# Minibinder substitutions against UPF0301 protein CGSHiEE_01530

The target is UPF0301 protein CGSHiEE_01530 from Haemophilus influenzae.

Target sequence: MMELQGKFLIAMPHLDDYFNRTVVFMCEHNEQGSMGLVINQPTDLSIAELYSKLNFMMKNDRTFGNEMVVAGGPVHTERGFILHKNTLNAFQHTYKVTEELSMTTSADVVETLGSTFAPEKYLVALGCSSWGAGQLEKEISDNAWLVVSSKDQILFDMPYEDRYVAANQLLGIHPYNFALAQVGHS

Starting minibinder: RRRFEFPIFFIVPRRYVRDRYRETDNYTLYLNEDGETGYMIEDGEIYDVEILEDGDDYVIFTAERRRR

Structure prediction before any mutation:
């Protein structure tokens, strides 16, 4: 079984559905299927706006940057998923994705985002991407996705519009240079 | 075939929740008049809802499966 958990899937250019030009971070992959989060499709809901809407008691007034809630995929589109660097704090519902990354689905992590207890880096998604047993492996073998180890800078830090090109560059591929990859293959 | 046993928080545009009720292909949501609680039904299971924000733009809540 492929080791896909904690890796990026990079949509090949011929994907012309929901996943066109997407990068997916794989949160879970096992014999029963897979779940991941698209990381480069921001919604119009900022993290600052989300935090300000929640009525948390006596919270620190922290400055949020331009972080946006991302559309994580076409499944469960109203459900929140928070991918983050591991913390010392215990959250109610956390799944360990890698040695350094966890995914939390309880709202308690959101309360920390305005405080010094926030995860060092985090991404808030609405919705997720899901595959049935064996489905993702077949799609990869059919050249729907390229696979690469994730990088924190791409996952959390850089502008959303740059993430697709940056993920391709991890493999030594610039999107405009697919012709060179084609020649090298054959 | 779910790997995650939730509760999960939800962010739902306010316009989708009419008269404290929403029905989708995936779940049915009921929000109590107290502005703090409700319940959700998904796949025949009942979830207790805690409302975090019932605002003009969004309803934000958590849902936790009732234990047996």
């Amino acid at each position: 079984m492929m080791e896909l958990q904690g890796k990026f899937l990079i949509a090949m250019p011929h994907l012309d559905d929901y996943f066109n030009r997407t990068v997916v971070f794989m949160c879970e992959h096992n014999e029963q299927g897979s779940m991941g989060l698209v990381i480069n499709q921001p919604t119009d809901l900022s993290i600052a706006e989300l935090y300000s809407k929640l009525n948390f008691m006596m919270k620190n007034d922290r400055t949020f940057g331009n972080e946006m809630v991302v559309a994580g995929g076409p499944v469960h589109t109203e459900r929140g998923f928070i991918l983050h660097k591991n913390t010392l704090n215990a959250f109610q519902h956390t799944y360990k994705v890698t040695e350094e990354l966890s995914m939390t689905t309880s709202a308690d992590v959101v309360e920390t985002l305005g405080s010094t207890f926030a995860p060092e880096k985090y991404l808030v998604a609405l919705g997720c991407s899901s595959w049935g047993a064996g489905q993702l492996e077949k799609e990869i073998s059919d050249n729907a996705w390229l696979v690469v180890s994730s990088k924190d800078q791409i996952l959390f830090d850089m502008p959303y519009e740059d993430r697709y090109v940056a993920a391709n560059q991890l493999l030594g591929i610039h999107p405009y240079n697919f012709a060179l990859a084609q020649v090298g293959h054959s | 075939r779910r790997r995650f046993e939730f509760p999960i928080f939800f962010i739902v545009p306010r316009r989708y929740v009419r008269d404290r009720y929403r029905e989708t292909d995936n779940y049915t949501l009921y929000l109590n008049e107290d502005g703090e609680t409700g319940y959700m039904i998904e796949d025949g299971e009942i979830y207790d809802v805690e409302i975090l924000e019932d605002g003009d733009d969004y309803v934000i809540f958590t849902a936790e499966r009732r234990r047996r």

All structures and binding effects are computed rather than measured, and may be mistaken.

## 1. F9L and V12F

Is F9L with V12F affinity-enhancing, affinity-reducing or affinity-neutral?

It is predicted to be affinity-reducing. In the binder's first strand, Phe9 pairs with the backbone of target Gly80 and Thr105 and nestles against Ile82, Ala107 and Val110. Binder Val12 rests on target Glu78. Leucine may underfill the hydrophobic patch, or Phe12 may crowd its neighbours, but no reliable pose emerges. The start remains the running best.

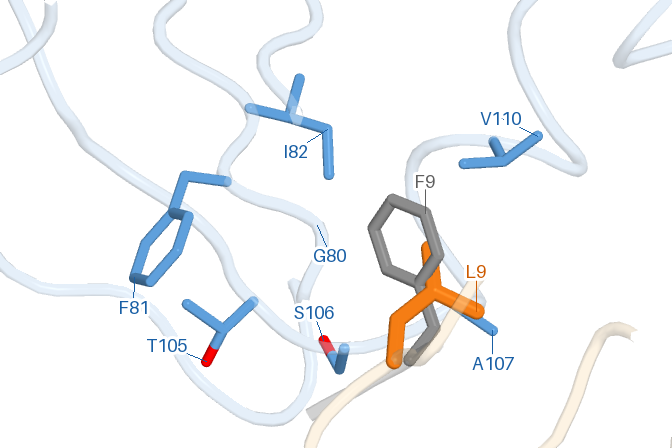
F9L near target Gly80, Ile82, Ala107 and Val110, with the old side chain gray, the new orange and target residues blue. These views use one predicted model apiece and draw its polar contacts as dashes; some don't hold up in repeat predictions, and the text doesn't count them.

## 2. E42W

How does the E42W candidate bind compared with the running best?

It is predicted to bind more weakly. Binder Glu42, in strand 4, forms a salt bridge with target Arg79. Bulky, neutral tryptophan cannot pair charges, a plausible cause, although the candidate's placement is uncertain. Glu42 stays.

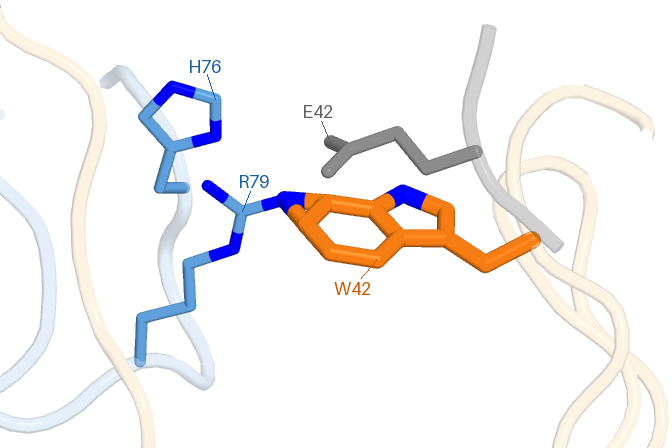
E42W beside target His76 and Arg79.

## 3. I11M, Y27S and D57M

If built, would a candidate with I11M, Y27S and D57M beat the running best?

Probably not; it is expected to fall short. Binder Ile11, in strand 1, contacts target Leu45, Leu50 and Leu126. In the binder's loops, Tyr27 hydrogen-bonds to target Glu78 and Asp57 pairs with target Lys53. All three interactions could suffer, but the candidate cannot be placed dependably, and it is dropped.

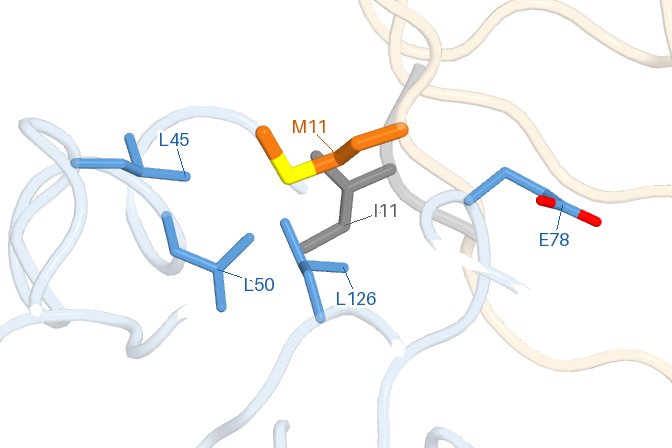
I11M among target Leu45, Leu50, Glu78 and Leu126.

## 4. L52G

Can L52G be regarded as beneficial for engaging the target?

No, it is predicted to be inconsequential. Binder Leu52, in strand 5, only grazes target Leu54 and Ala107, and glycine makes no lasting contact. The binder shifts, gaining packing against target Thr105 and Glu78 while losing some against Lys53. These changes may offset one another. Leu52 stays.

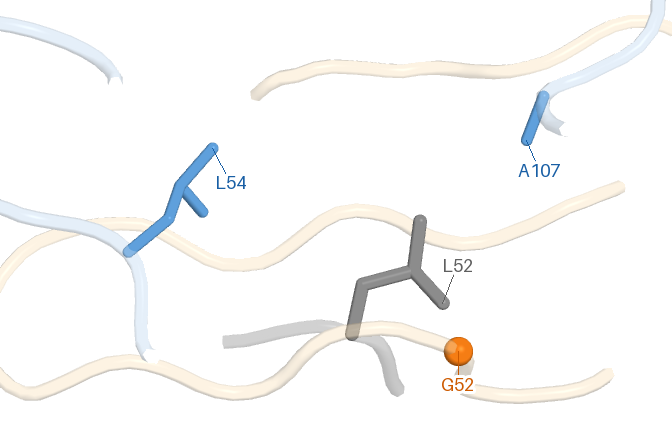
L52G near target Leu54 and Ala107.

## 5. Y16N and T62L

Do Y16N and T62L give the target a stronger partner?

No, an equivalent one, as modelled. Before and after, binder loop position 16 merely brushes target Glu78, as position 62 in strand 6 does target Ala107. Both seem too peripheral to matter, despite some added packing elsewhere. Neither substitution is kept.

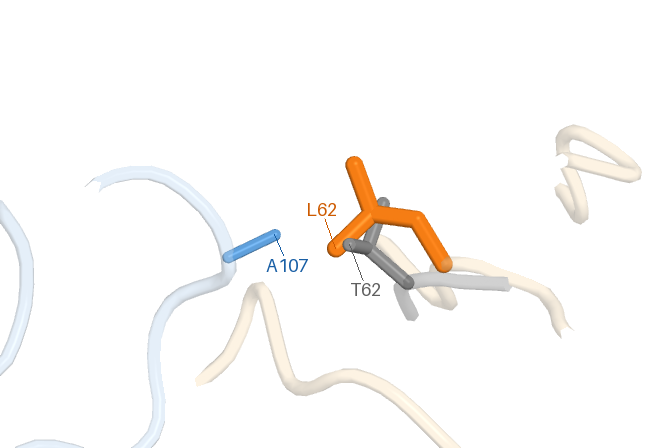
T62L beside target Ala107.

## 6. I8D

Is binding preserved in the I8D candidate?

It is predicted to be preserved and improved. Binder loop residue Ile8 hardly reaches target Thr105, whereas Asp8 forms a backbone hydrogen bond with it, replacing one from binder Phe9. Binder Glu5 also gains contacts with target His93 and Thr105, and binder Phe6 with target His76. Aspartate may help the loop settle against this polar surface. This candidate becomes the running best.

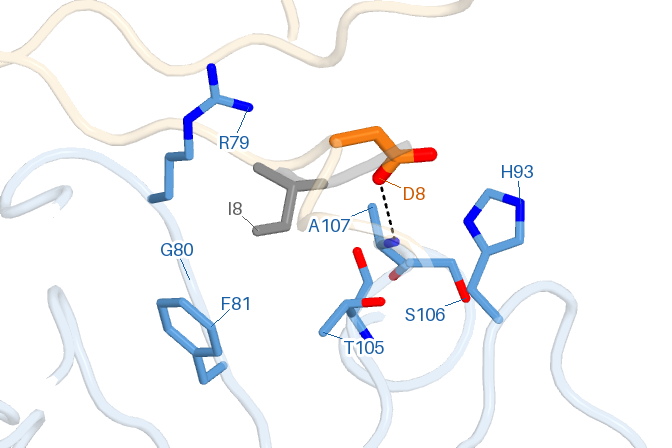
I8D near target His93, Thr105 and Ser106.

## 7. R22K

Should R22K be categorised as affinity-enhancing, affinity-reducing or affinity-neutral?

The prediction is affinity-neutral. Lysine keeps the salt bridge from binder strand 2 to target Glu78, suggesting that either positive side chain serves. Contacts lost elsewhere carry no evident cost. Arg22 stays.

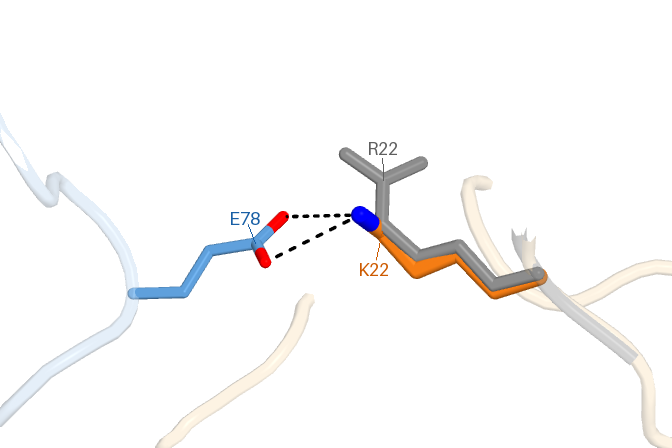
R22K beside target Glu78.

## 8. F4S

How does the F4S candidate's binding compare with that of the running best?

It is computed to be weaker. Binder loop residue Phe4 lies against target Glu28, Met35, Tyr95 and Met103, while serine holds no stable contact. The pose moves, and binder Glu5 and Phe6 lose their recently gained interactions. This largely hydrophobic pocket apparently needs a big side chain, so Phe4 stays.

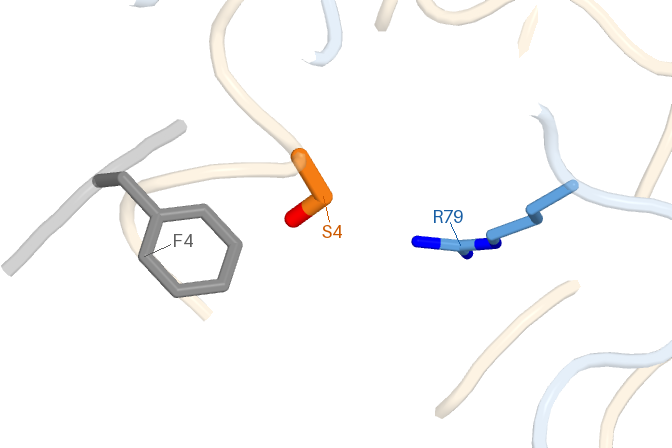
F4S near target Arg79, with the old binder laid onto the new pose.

## 9. F6V, D8T and I60Q

Would a candidate built with F6V, D8T and I60Q outdo the running best?

Probably not; its predicted binding is weaker. In the binder's loop, Val6 keeps target Arg79 but loses His76, while Thr8 still hydrogen-bonds to target Thr105. In strand 6, Gln60 trades target Lys53 for Leu50 and retains Leu54, placing a polar group among leucines. That mismatch or valine's shorter reach could contribute, but neither is isolated. None is kept.

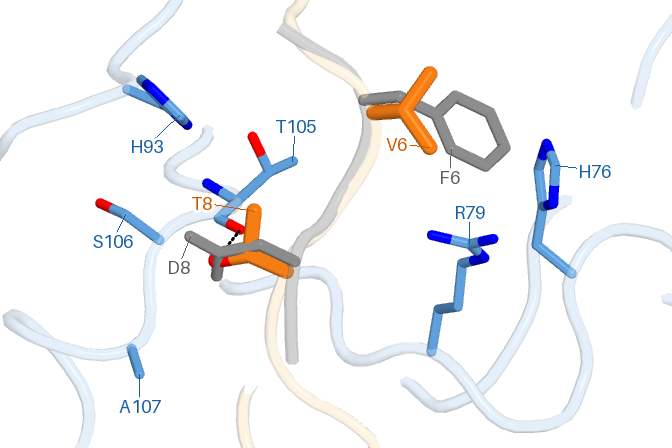
D8T and F6V near target His76, Arg79, His93 and Thr105.

## 10. F4W and E53S

Is F4W with E53S beneficial for engaging the target?

Yes, the pair is predicted to be beneficial. Binder Trp4 keeps phenylalanine's pocket contacts, adds target Phe81 and hydrogen-bonds to Glu28, consistent with its larger ring system and NH donor. In strand 5, binder Ser53 still touches target Lys53 and adds a hydrogen bond to its backbone. Either could account for the gain, and both are carried forward.

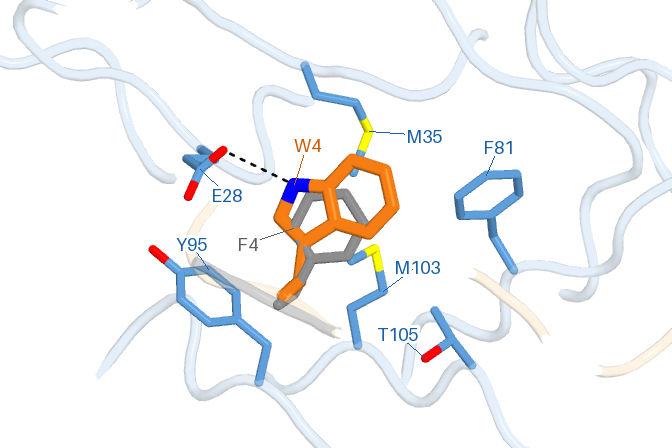
F4W among target Glu28, Met35, Phe81, Tyr95 and Met103.

## 11. F10R and E64L

Does the target get a stronger partner from F10R and E64L?

No, a far weaker one is predicted. Binder Phe10, in strand 1, leans on target Arg79. Arg10 contacts both target Glu78 and Arg79, bringing two positive charges together. In strand 6, Leu64 loses glutamate's faint contact with target Gln92. Repulsion seems the likelier cause, though it is not tested alone. Both substitutions are dropped.

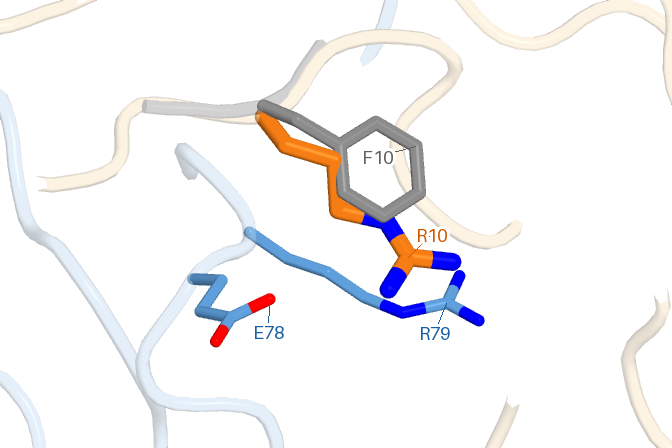
F10R beside target Glu78 and Arg79.

## 12. R3I, S53E and D57Q

Is binding preserved with R3I, S53E and D57Q?

No, predicted binding is greatly reduced. Binder loop residue Ile3 retains arginine's contacts with target Glu28 and Tyr95. However, binder Glu53 loses the hydrogen bond to target Lys53's backbone, and binder Gln57 gives up the salt bridge to that lysine. A looser hold there may outweigh any relief of repulsion from target Glu49. The running best is unchanged.

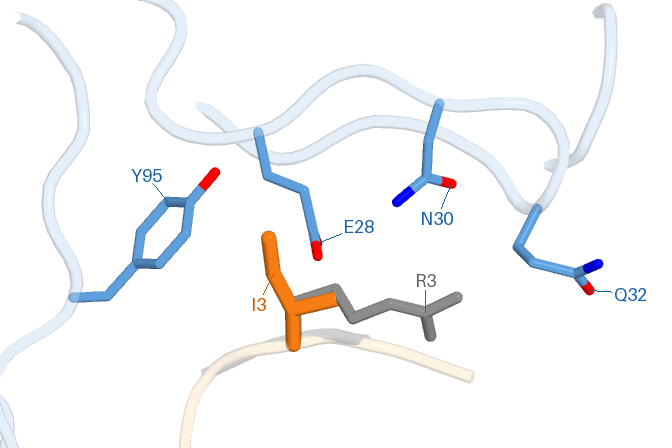
R3I near target Glu28, Gln32 and Tyr95.

## 13. F10L

Does F10L count as affinity-enhancing, affinity-reducing or affinity-neutral?

It is modelled as affinity-neutral. Binder Leu10 rests against target Arg79 as phenylalanine does, so a nonpolar side chain seems sufficient here without an aromatic ring. Phe10 stays.

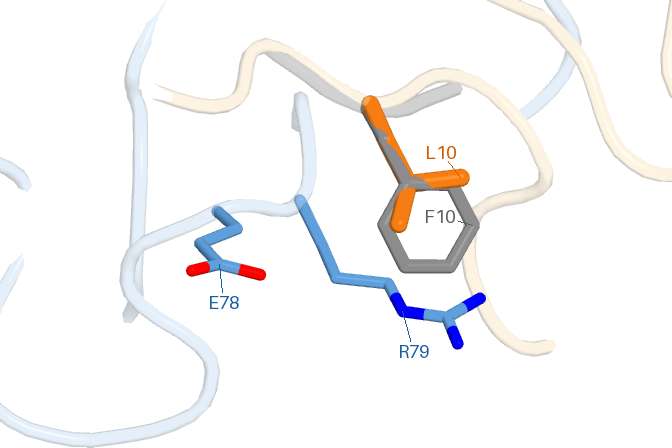
F10L beside target Glu78 and Arg79.

## 14. R1L and F6M

How does a candidate with R1L and F6M bind relative to the running best?

It is expected to bind more tightly. At the binder's tip, Leu1 loses arginine's backbone hydrogen bond to target Gln32. Flexible Met6 touches target His76 and Arg79, just as phenylalanine does. These contacts do not explain the gain. Both substitutions are carried forward.

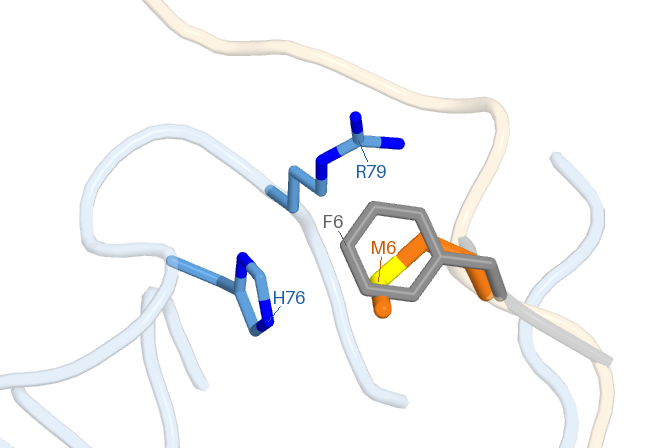
F6M beside target His76 and Arg79.

## 15. L1R, R3P and G55D

Assuming it were built, would a candidate with L1R, R3P and G55D beat the running best?

Most likely yes, by prediction. Binder loop residue Asp55 forms a salt bridge with target Lys53, where glycine offers no stable contact. Binder Pro3 keeps target Tyr95 but loses a backbone bond to Glu28, and the restored Arg1 has no lasting partner.

Nearby, binder Arg2 gains bonds to target Glu28 and Ser130, and binder Trp4 a backbone bond to target Arg79, while binder Glu5 and Met6 shed some contacts. The added charge pair or a proline-shaped loop could be responsible. All three substitutions are kept.

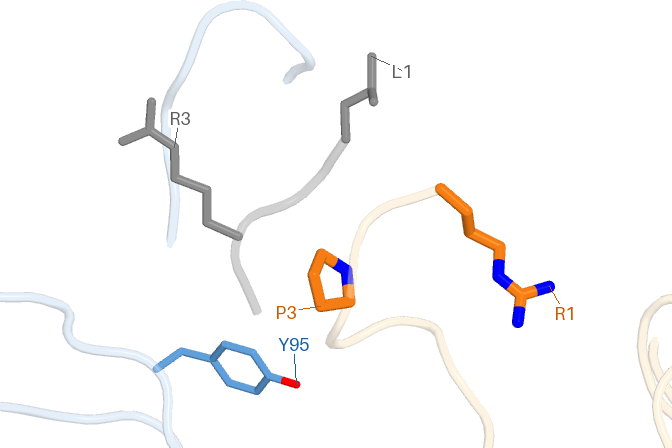
R3P and L1R with target Tyr95, the old binder laid onto the new pose.

## 16. E5R and D8I

Can E5R with D8I be considered beneficial?

No, the pair is predicted to be strongly detrimental. In the binder's loop, Ile8 still touches target His93 and Ser106 but loses aspartate's hydrogen bonds to His93 and Thr105. Binder Arg5 loses glutamate's backbone bond to target Arg79, and binder Trp4 slips from target Tyr95. The result fits candidate 6's preference for aspartate, though E5R may share the blame. Neither is kept.

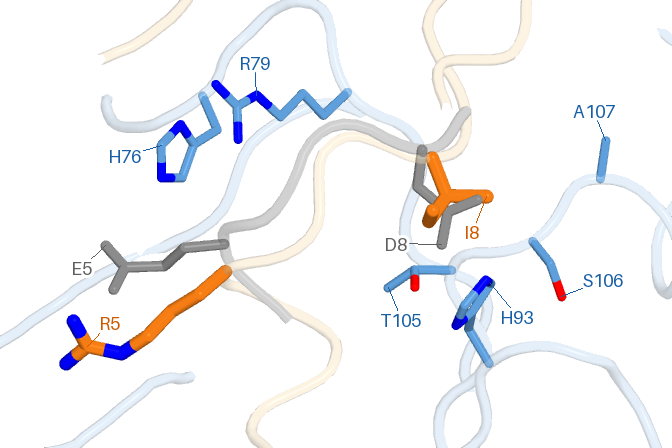
D8I and E5R near target Arg79, His93, Thr105 and Ser106.

## What the target wants

Candidate 15 is the overall best and is predicted to bind far better than the start. It carries R3P, F4W, F6M, I8D, E53S and G55D.

Final sequence: RRPWEMPDFFIVPRRYVRDRYRETDNYTLYLNEDGETGYMIEDGEIYDVEILSDDDDYVIFTAERRRR

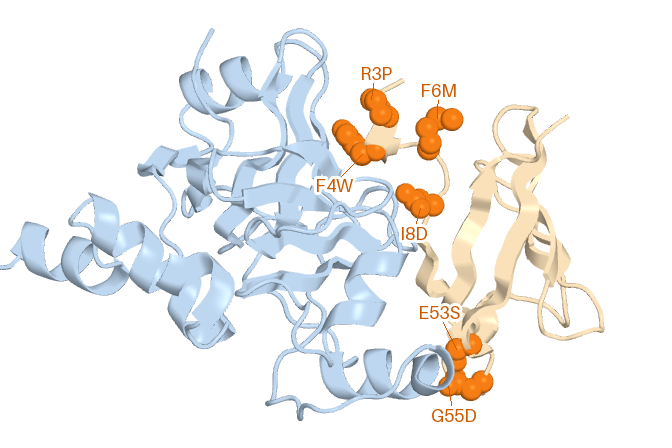
The final complex, with the target pale blue, the binder pale orange and side chains differing from the start as orange spheres.

The predictions favor a binder strand that pairs with the backbone of target Glu78 and Gly80, with binder Phe9 and Ile11 covering hydrophobic patches. In the preceding loop, they favor a large aromatic at position 4 for the pocket around target Met35 and Tyr95, and aspartate at position 8 to bond with target His93 and Thr105.

They also favor complementary charges: a positive binder residue at 22 for target Glu78, Arg2 for target Glu28, and acidic residues at 55 and 57, alongside Ser53, for target Lys53. Much of this evidence comes from grouped substitutions.

The modelled results argue against a small polar residue at binder position 4, isoleucine at 8 and tryptophan at 42. Less certainly, they discourage disturbing the strand's hydrophobic residues, giving up the bonds to target Lys53, or placing positive charge at binder position 10 beside target Arg79.